The target is a bacterial carrier domain-containing protein.

Target sequence: MTEILLKIINEILDRNGKESLQTLDVQLSLRNDLGFDSLDLAVLTVKIEDQFGIDIFQNGIVDKVYEIINVVSRSE

Starting nanobody, numbered sequentially along the chain: QVQLVESGGGLVQPGGSLRLSCAASGFTSSIAIMAWFRQAPGKEREGVSWLRTRRGRTTYVDSVKDRFTISRHNANNTVYLQMNMLKPEDTAIYYCAALARVGYSSSGDYEFYWGQGTQVTVSS

Predicted structure:
């Protein structure tokens, strides 16, 4: 699961011209640390739903990577 | 070709209401998100509301929550933004956006497509 999430995050970083992450730090902020804007968050939610069948924003906007992991893990 | 056409903008007094519409056509793949953005004079474009088309989930920024409602009309790829209790700070050009895969392939990457914008002015 975390390998797939890392790949998705790196795909978005690459679109933004930013360096890929080698490891996924669960404390990272999507907005403040990774620089995701509202367009990037929209792409993120669609890619996660394509992969896991889970809408991570179903109960509100998430920001920390661990919040994504918690949502996806509970739906297993 | 891909086309997004906004309508319904105009001048309204504070406390008033407007309903924006956006008709999407020419898409060769399913639209994943229909969204409204706005740009006030001298400011960056900001997201306002999003509709995830698969299950109809709606999302709003805090400044418009409980005042604006995004909705979809049937299977037409038409989306609406009902704006109630309008304030002068809601004055902006409102843009419709669609997130869809590029081309005919379900393996293409996602791109945003934009309309031309419609002016909303809230002034007494």
């Amino acid at each position: 699961m975390t390998e797939i999430l890392l790949k998705i995050i790196n795909e978005i970083l690459d679109r933004n011209g930013k360096e890929s992450l080698q490891t996924l730090d669960v404390q990272l902020s999507l907005r403040n640390d990774l620089g995701f804007d509202s367009l990037d968050l929209a792409v993120l939610t669609v890619k996660i739903e394509d992969q896991f069948g889970i809408d991570i924003f179903q109960n509100g906007i998430v920001d920390k990577v661990y919040e994504i992991i918690n949502v996806v893990s509970r739906s297993e | 070709q891909v086309q997004l056409v906004e309508s319904g903008g105009g001048l309204v007094q504070p406390g008033g209401s407007l309903r924006l519409s956006c008709a999407a056509s020419g898409f060769t793949s399913s639209i994943a998100i229909m969204a409204w953005f706005r740009q006030a004079p001298g400011k960056e474009r900001e997201g306002v509301s999003w509709l995830r088309t698969r299950r109809g989930r709606t999302t709003y920024v805090d400044s418009v929550k409980d005042r604006f409602t995004i909705s979809r009309h049937n299977a037409n790829n038409t989306v609406y933004l009902q704006m109630n209790m309008l304030k002068p700070e809601d004055t902006a050009i409102y843009y419709c956006a669609a997130l869809a895969r590029v081309g005919y392939s379900s393996s293409g990457d996602y791109e945003f497509y934009w309309g031309q914008g419609t002016q909303v002015t809230v002034s007494s």

All structures and binding effects here are computed predictions, not measurements.

## Variant 1

In the starting design, our first reference, Arg54 and Arg101 form salt bridges with target Glu49 and Asp50, while Tyr110 touches target Arg15, Val46 and Asp50. What is the verdict on R54S/R101T/Y110D?

Unfavourable: predicted binding goes down, and the model finds no convincing way to dock the nanobody. Removing two positive charges and adding a negative one probably suits this acidic patch poorly.

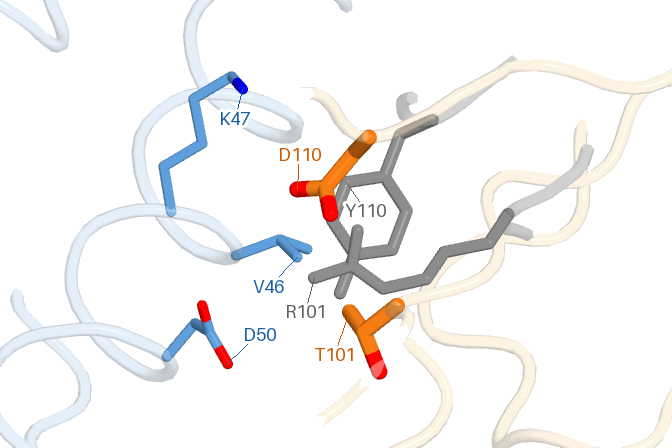
Y110D and R101T near target Val46, Lys47 and Asp50, with old side chains gray, new ones orange and target residues blue. Throughout, dashed lines are the polar contacts of just the one model drawn; the discussion ignores those that don't recur across predictions.

## Variant 2

The binder's CDR2 loop offers three arginines to target carboxylates: Arg52 and Arg54 to Glu49, and Arg57 to Asp55. Is R52Y/R54M/R57G harmful or helpful?

Harmful, the prediction suggests, and the binding position becomes uncertain. Losing all three salt bridges at once may be too much, though no single swap can be blamed.

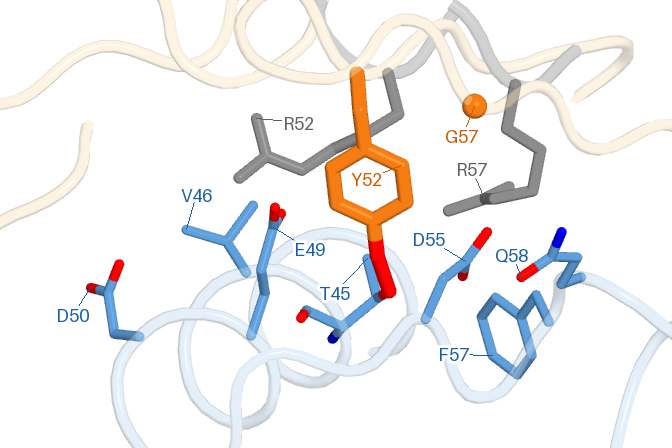
R52Y and R57G near target Glu49, Asp55 and Phe57.

## Variant 3

Binder Ala32, in CDR1, rests on target Val46. Arg55 only grazes the target, and Ser105 makes no lasting contact. Does A32P/R55S/S105Y compromise binding?

No, it is predicted to strengthen it, and this becomes the reference. Pro32 keeps the Val46 contact, while Ser55 and Tyr105 form no stable ones. Elsewhere, binder Trp50 gains target Ala42, and Arg52 gains a salt bridge to target Asp55. The benefit may be indirect, perhaps through proline stiffening its loop.

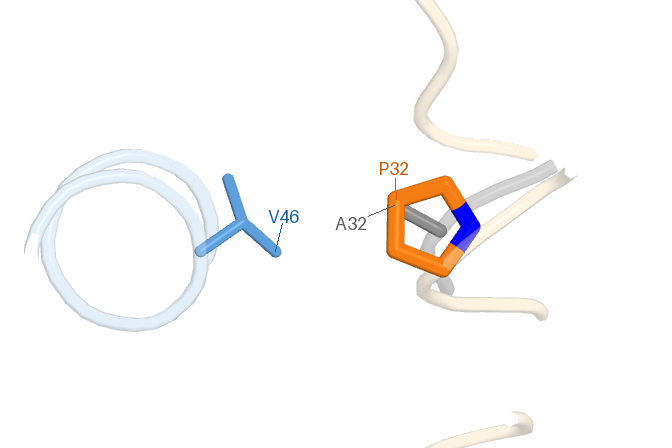
A32P beside target Val46.

## Variant 4

Binder Arg54 now pairs with target Glu49 and Asp50, Arg57 pairs with Asp55, and Phe112 covers Leu39 and Ala42. Plainly, does R54G/R57Y/F112L help or harm?

It harms predicted binding badly, leaving no reliable complex. Charge pairing and hydrophobic coverage are cut together, and either loss could matter.

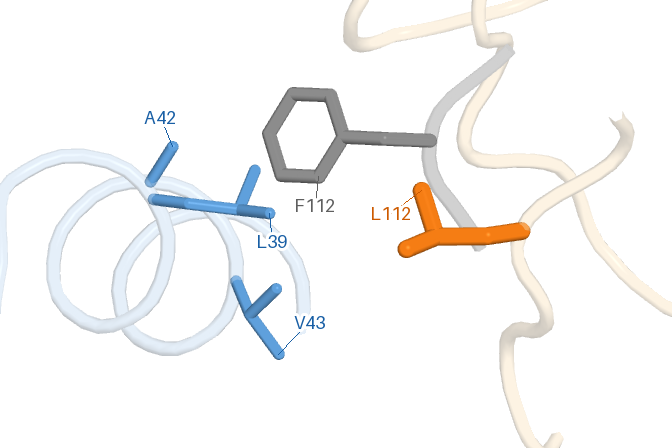
F112L near target Leu39, Ala42 and Val43.

## Variant 5

Binder Trp50, Leu99 and Tyr110 together cover a helical stretch of the target that includes Ala42, Val43 and Val46. Would W50S/L99N/Y110Q hurt how the binder sticks?

Yes, it is predicted to hurt a lot, and no clear binding mode emerges. Smaller polar side chains are probably poor partners for this greasy surface.

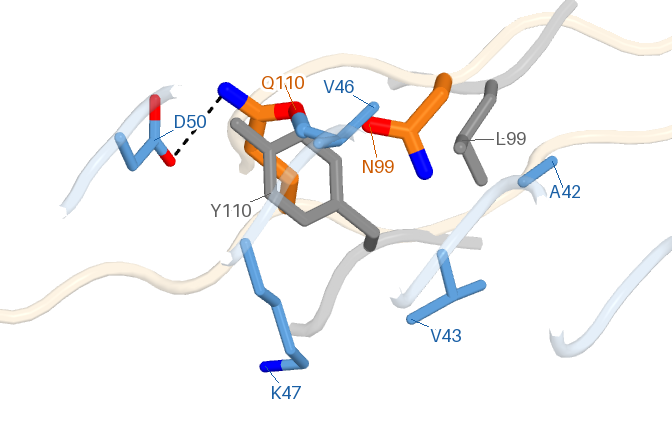
Y110Q and L99N near target Ala42, Val43, Val46 and Asp50.

## Variant 6

In CDR1, Pro32 touches target Val46, and Ile33 touches both Ala42 and Val46. Is P32N/I33V likely to gain or lose affinity?

It is expected to lose affinity. Asn32 still meets Val46, but Val33, one carbon shorter than isoleucine, hardly reaches it and misses Ala42. Binder Arg54 also loses target Asp50. Looser packing against the helix is a plausible cause.

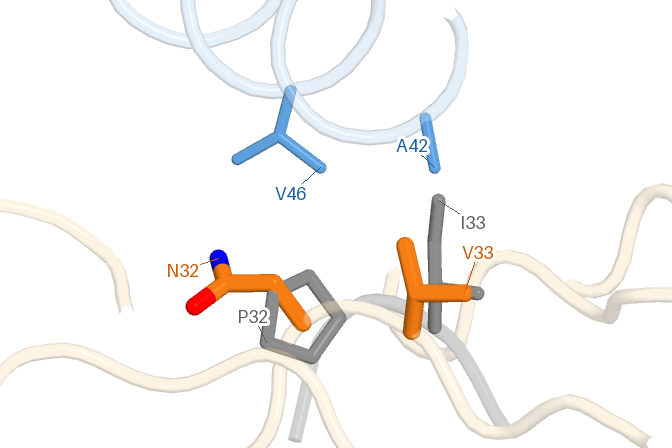
I33V and P32N beside target Ala42 and Val46.

## Variant 7

Binder Arg54 and Arg57 engage target Glu49, Asp50 and Asp55, and Phe112 lies on Leu39 and Ala42. How would you judge R54D/R57Y/F112M?

Very unfavourable: computed binding drops sharply, with no dependable docking. Beyond the lost salt bridges, the binder's new Asp54 would likely be repelled by the carboxylates that arginine attracted.

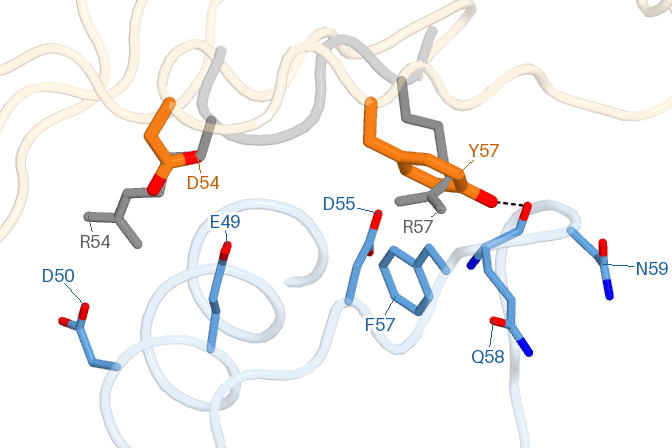
R57Y and R54D near target Glu49, Asp50 and Asp55.

## Variant 8

Charge pairing runs both ways: binder Arg54 and Arg57 meet target acids, while Asp109 in CDR3 meets target Arg15 and Lys47. Is R54L/R57T/D109Q helpful or harmful?

Very harmful, apparently: the model cannot place the binder with confidence. Three neutral replacements probably remove too much of the charge matching that orients it.

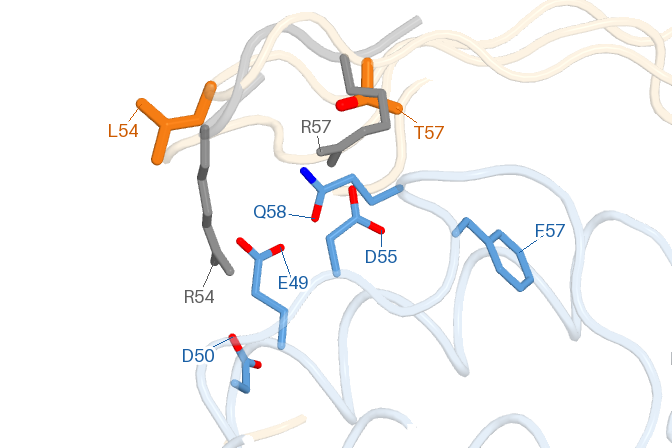
R57T and R54L near target Glu49, Asp50 and Asp55.

## Variant 9

Binder Arg57 pairs with target Asp55, while Leu99 and Tyr110 share target Val46. Does R57H/L99W/Y110N compromise binding?

Yes, predicted binding is severely compromised, and the arrangement is unresolved. Tryptophan may be too bulky for leucine's spot, and asparagine cannot cover as much surface as a tyrosine ring.

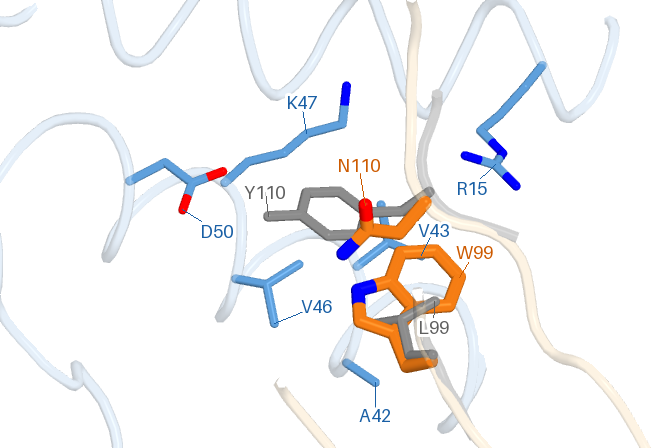
L99W and Y110N overlaid on the reference's pose, near target Arg15, Ala42, Val46 and Asp50.

## Variant 10

Binder Ile33 sits on target Ala42 and Val46, Ser107 has no regular partner, and Asp109 bridges target Arg15 and Lys47. Does I33L/S107R/D109R help or harm?

It harms, according to the prediction. Leu33 keeps both contacts and Arg107 finds none, but Arg109 lands close to target Arg15. Trading two salt bridges for repulsion is the likeliest explanation.

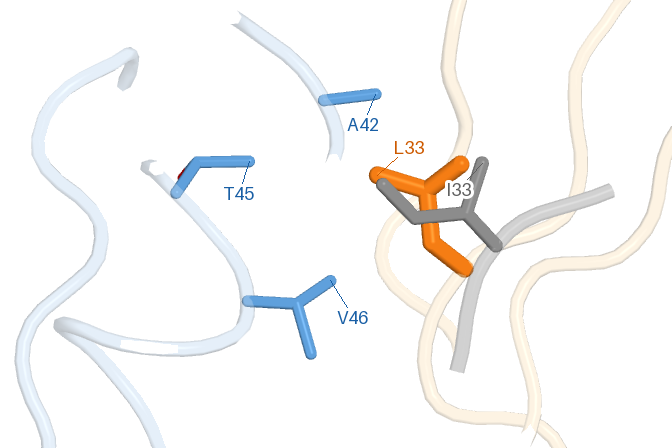
I33L beside target Ala42, Thr45 and Val46.

## Variant 11

Binder Arg57 pairs with target Asp55 and leans on Gln58, while its neighbour Thr58 makes no consistent contact. Would R57L/T58I weaken the binder's hold?

No, it should help, and it becomes the reference. Leu57 only brushes the target, and Ile58 forms no stable contact. Binder Ser55 gains a hydrogen bond to target Asp55, while Arg52 loses its bridge to Glu49. These contacts don't readily explain the predicted gain, but they suggest the salt bridge from position 57 is dispensable.

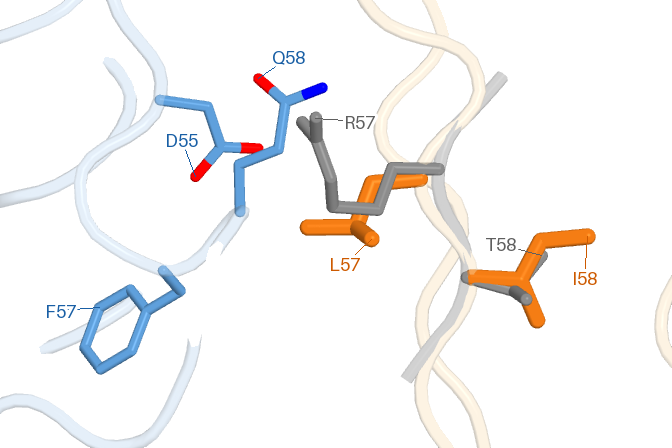
R57L and T58I near target Asp55, Phe57 and Gln58.

## Variant 12

In CDR3, Leu99 covers target Ala42, Val43 and Val46, and Arg101 pairs with Asp50. Should L99P/R101I gain or lose affinity?

It is predicted to lose a great deal, with no credible complex. Proline may distort the loop and cover less of the helix, and isoleucine cannot form a salt bridge.

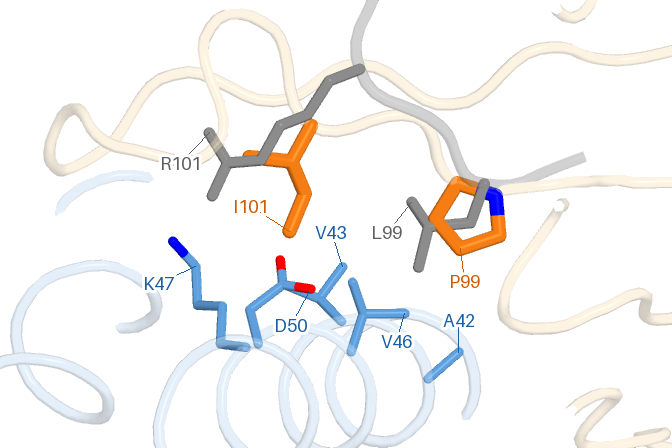
L99P and R101I near target Ala42, Val43, Val46 and Asp50.

## Variant 13

Binder Arg101 pairs with target Asp50, Asp109 pairs with Arg15 and Lys47, and Phe112 rests on Leu39. What verdict would you give R101T/D109T/F112Y?

Strongly unfavourable: modelled binding falls a long way. Tyr112 still touches Leu39, but neither threonine holds on to the target. That points to the missing CDR3 salt bridges, although the added hydroxyl at 112 could contribute.

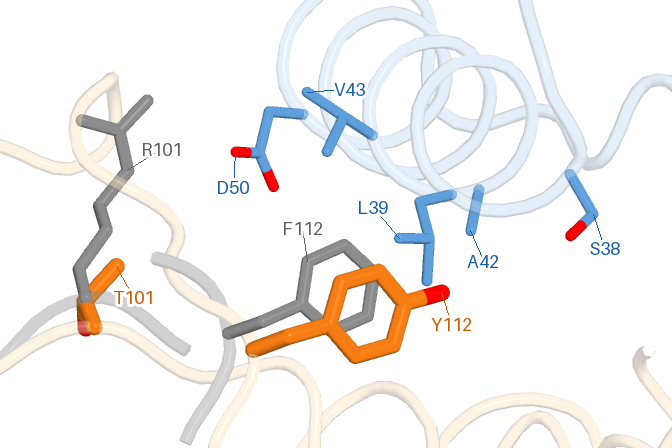
F112Y and R101T near target Leu39, Val43 and Asp50.

## Variant 14

Binder Arg101 and Tyr110 both bond to target Asp50, and Asp109 engages Arg15 and Lys47. Is R101H/D109E/Y110S harmful or helpful?

Apparently very harmful, with no firm docking predicted. Glutamate preserves the charge at 109, but histidine is mostly neutral and serine has no ring to lay on target Val46, so those two are the stronger suspects.

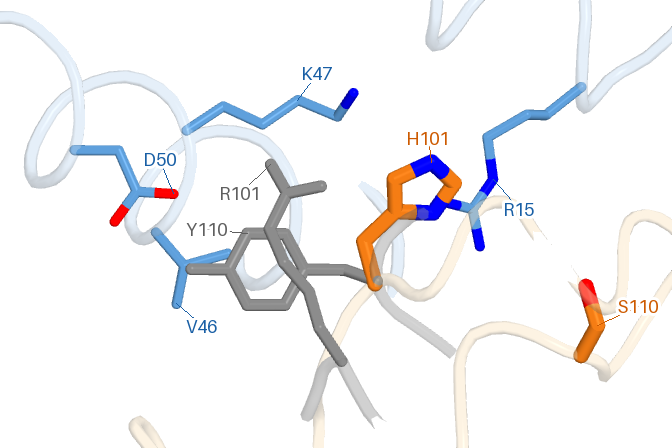
Y110S and R101H overlaid on the reference's pose, near target Arg15, Val46, Lys47 and Asp50.

## Variant 15

Binder Pro32 touches target Val46, Ser55 hydrogen-bonds to Asp55, and Leu57 skims the same target loop. Does P32E/S55L/L57S compromise binding?

Yes, computed binding weakens. Glu32 keeps Val46, Leu55 reaches target Glu49, Ile54 and Asp55, and Ser57 hydrogen-bonds to Asp55. Across the interface, however, binder Asp109 loses both salt bridges and Tyr110 loses its backbone bond to target Arg15. The gains in CDR2 may come at CDR3's expense.

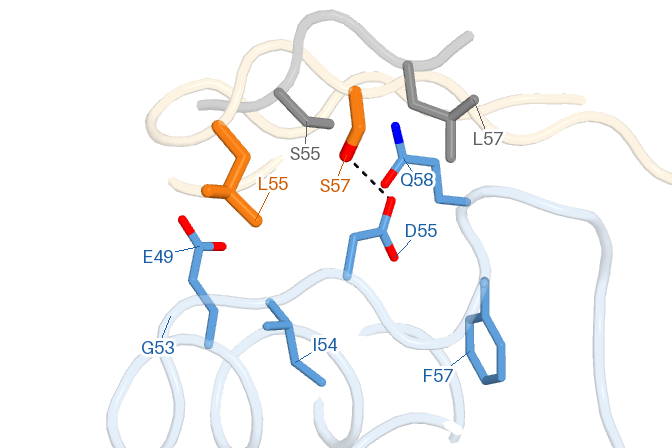
S55L and L57S near target Glu49, Ile54 and Asp55.

## Variant 16

Binder Arg52 pairs with target Asp55, Leu57 makes only glancing contact, and Leu99 covers Ala42, Val43 and Val46. Plainly, does R52S/L57Y/L99G help or harm?

It does major harm in the prediction, and the binder finds no definite position. Glycine leaves no side chain to cover the hydrophobic patch, a likely cause, though the CDR2 swaps may add to it.

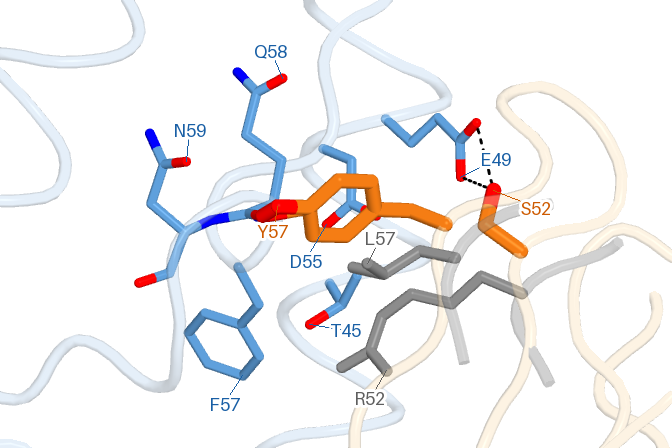
L57Y and R52S near target Thr45, Glu49, Asp55 and Phe57.

## Variant 17

Binder Leu99, Arg101 and Tyr110 span the target helix from Ala42 to Asp50. Would the chemically similar replacements in L99M/R101H/Y110W hurt?

Yes, they are predicted to hurt greatly. Met99 misses target Ala42, His101 offers Asp50 a hydrogen bond instead of a salt bridge, and Trp110 keeps Val46 and Lys47 but loses the bonds to Arg15 and Asp50. Binder Asp109 loses its salt bridges too. CDR3 seems to depend on exact shape as well as chemistry.

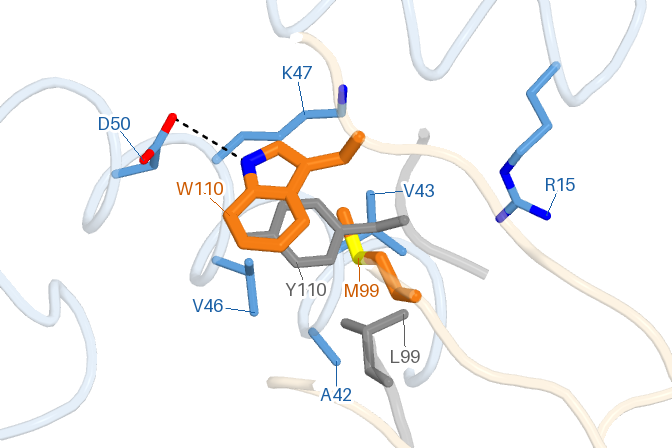
Y110W and L99M near target Arg15, Ala42, Val46 and Asp50.

## Variant 18

Binder Tyr110 lies against target Val46 and Lys47 and hydrogen-bonds to Arg15 and Asp50, while Phe112 touches Leu39. Is Y110R/F112Y likely to gain or lose affinity?

A large loss is expected, and no trustworthy complex appears. Arginine might pair with Asp50, but it would give up the ring and bring positive charge near target Arg15 and Lys47.

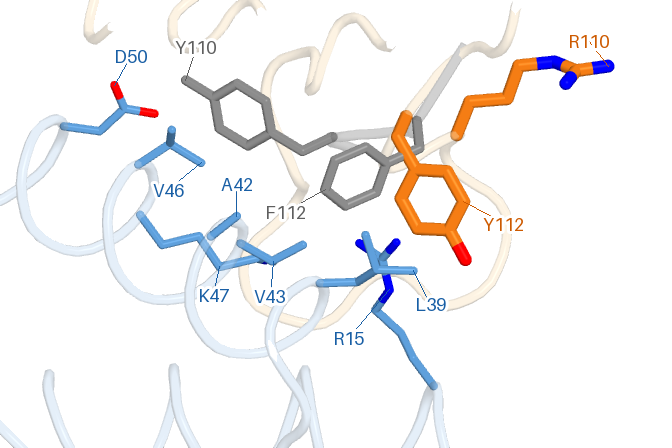
Y110R and F112Y overlaid on the reference's pose, near target Arg15, Leu39, Lys47 and Asp50.

## Variant 19

Binder Arg52 pairs with target Asp55, Leu57 just skirts that loop, and Ser106 has no stable contact. What is the verdict on R52Y/L57R/S106N?

Very favourable: predicted binding rises sharply, making this the reference. Tyr52 settles on target Thr45, the restored Arg57 takes over the Asp55 salt bridge and touches Phe57, and Asn106 finds no steady partner. Binder Trp50 also gains target Leu39, while Arg54 and Ser55 gain hydrogen bonds to Val46 and Gln58. CDR2 may simply fit better this way. R52Y also appeared in variant 2, but there Arg54 and Arg57 were removed with it.

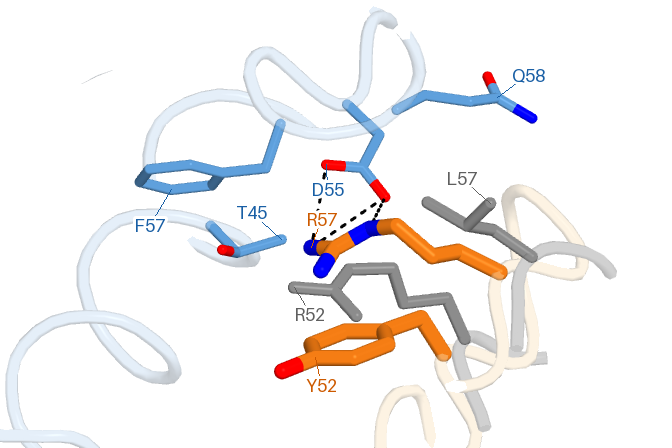
L57R and R52Y near target Thr45, Asp55 and Phe57.

## What the target wants

Variant 19 is the best design overall, with a confidently modelled interface and far better predicted binding than the start. It carries A32P/R52Y/R55S/T58I/S105Y/S106N.

Final sequence: QVQLVESGGGLVQPGGSLRLSCAASGFTSSIPIMAWFRQAPGKEREGVSWLYTRSGRITYVDSVKDRFTISRHNANNTVYLQMNMLKPEDTAIYYCAALARVGYYNSGDYEFYWGQGTQVTVSS

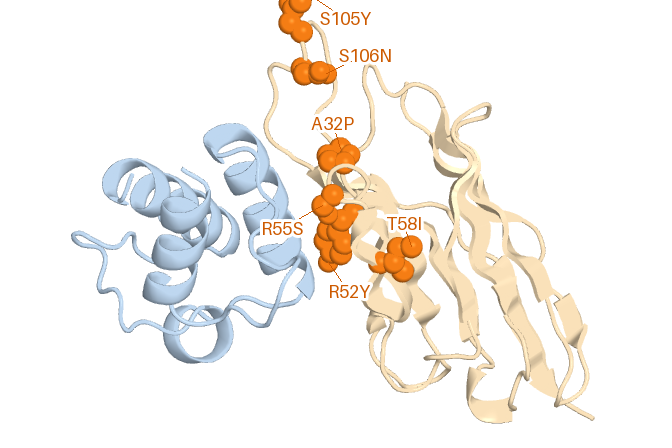
The final complex, with the target pale blue, the binder pale orange and side chains that differ from the start as orange spheres.

Every variant combines swaps, so preferences at single positions remain inferences. The predictions favour close hydrophobic coverage of target Leu39, Ala42, Val43 and Val46, supplied by binder Pro32, Ile33, Phe37, Trp50, Leu99 and Phe112. Binder Tyr110 links this patch to the polar rim, laying its ring on target Val46 and hydrogen-bonding to Asp50.

Around that core, they favour matched charges: binder Arg54 and Arg101 facing target Glu49 and Asp50, and binder Asp109 facing target Arg15 and Lys47. The rest of CDR2 is more adaptable. Its best arrangement puts Tyr52 on target Thr45, with a small polar Ser55 and a positive Arg57 sharing target Asp55.

The predictions argue against shrinking the hydrophobic side chains or making them polar, placing like charges together, and adding contacts at the edge that cost CDR3 its salt bridges. Every variant that replaces binder Arg54, Leu99, Arg101, Asp109, Tyr110 or Phe112 fares worse, even when the replacements look conservative.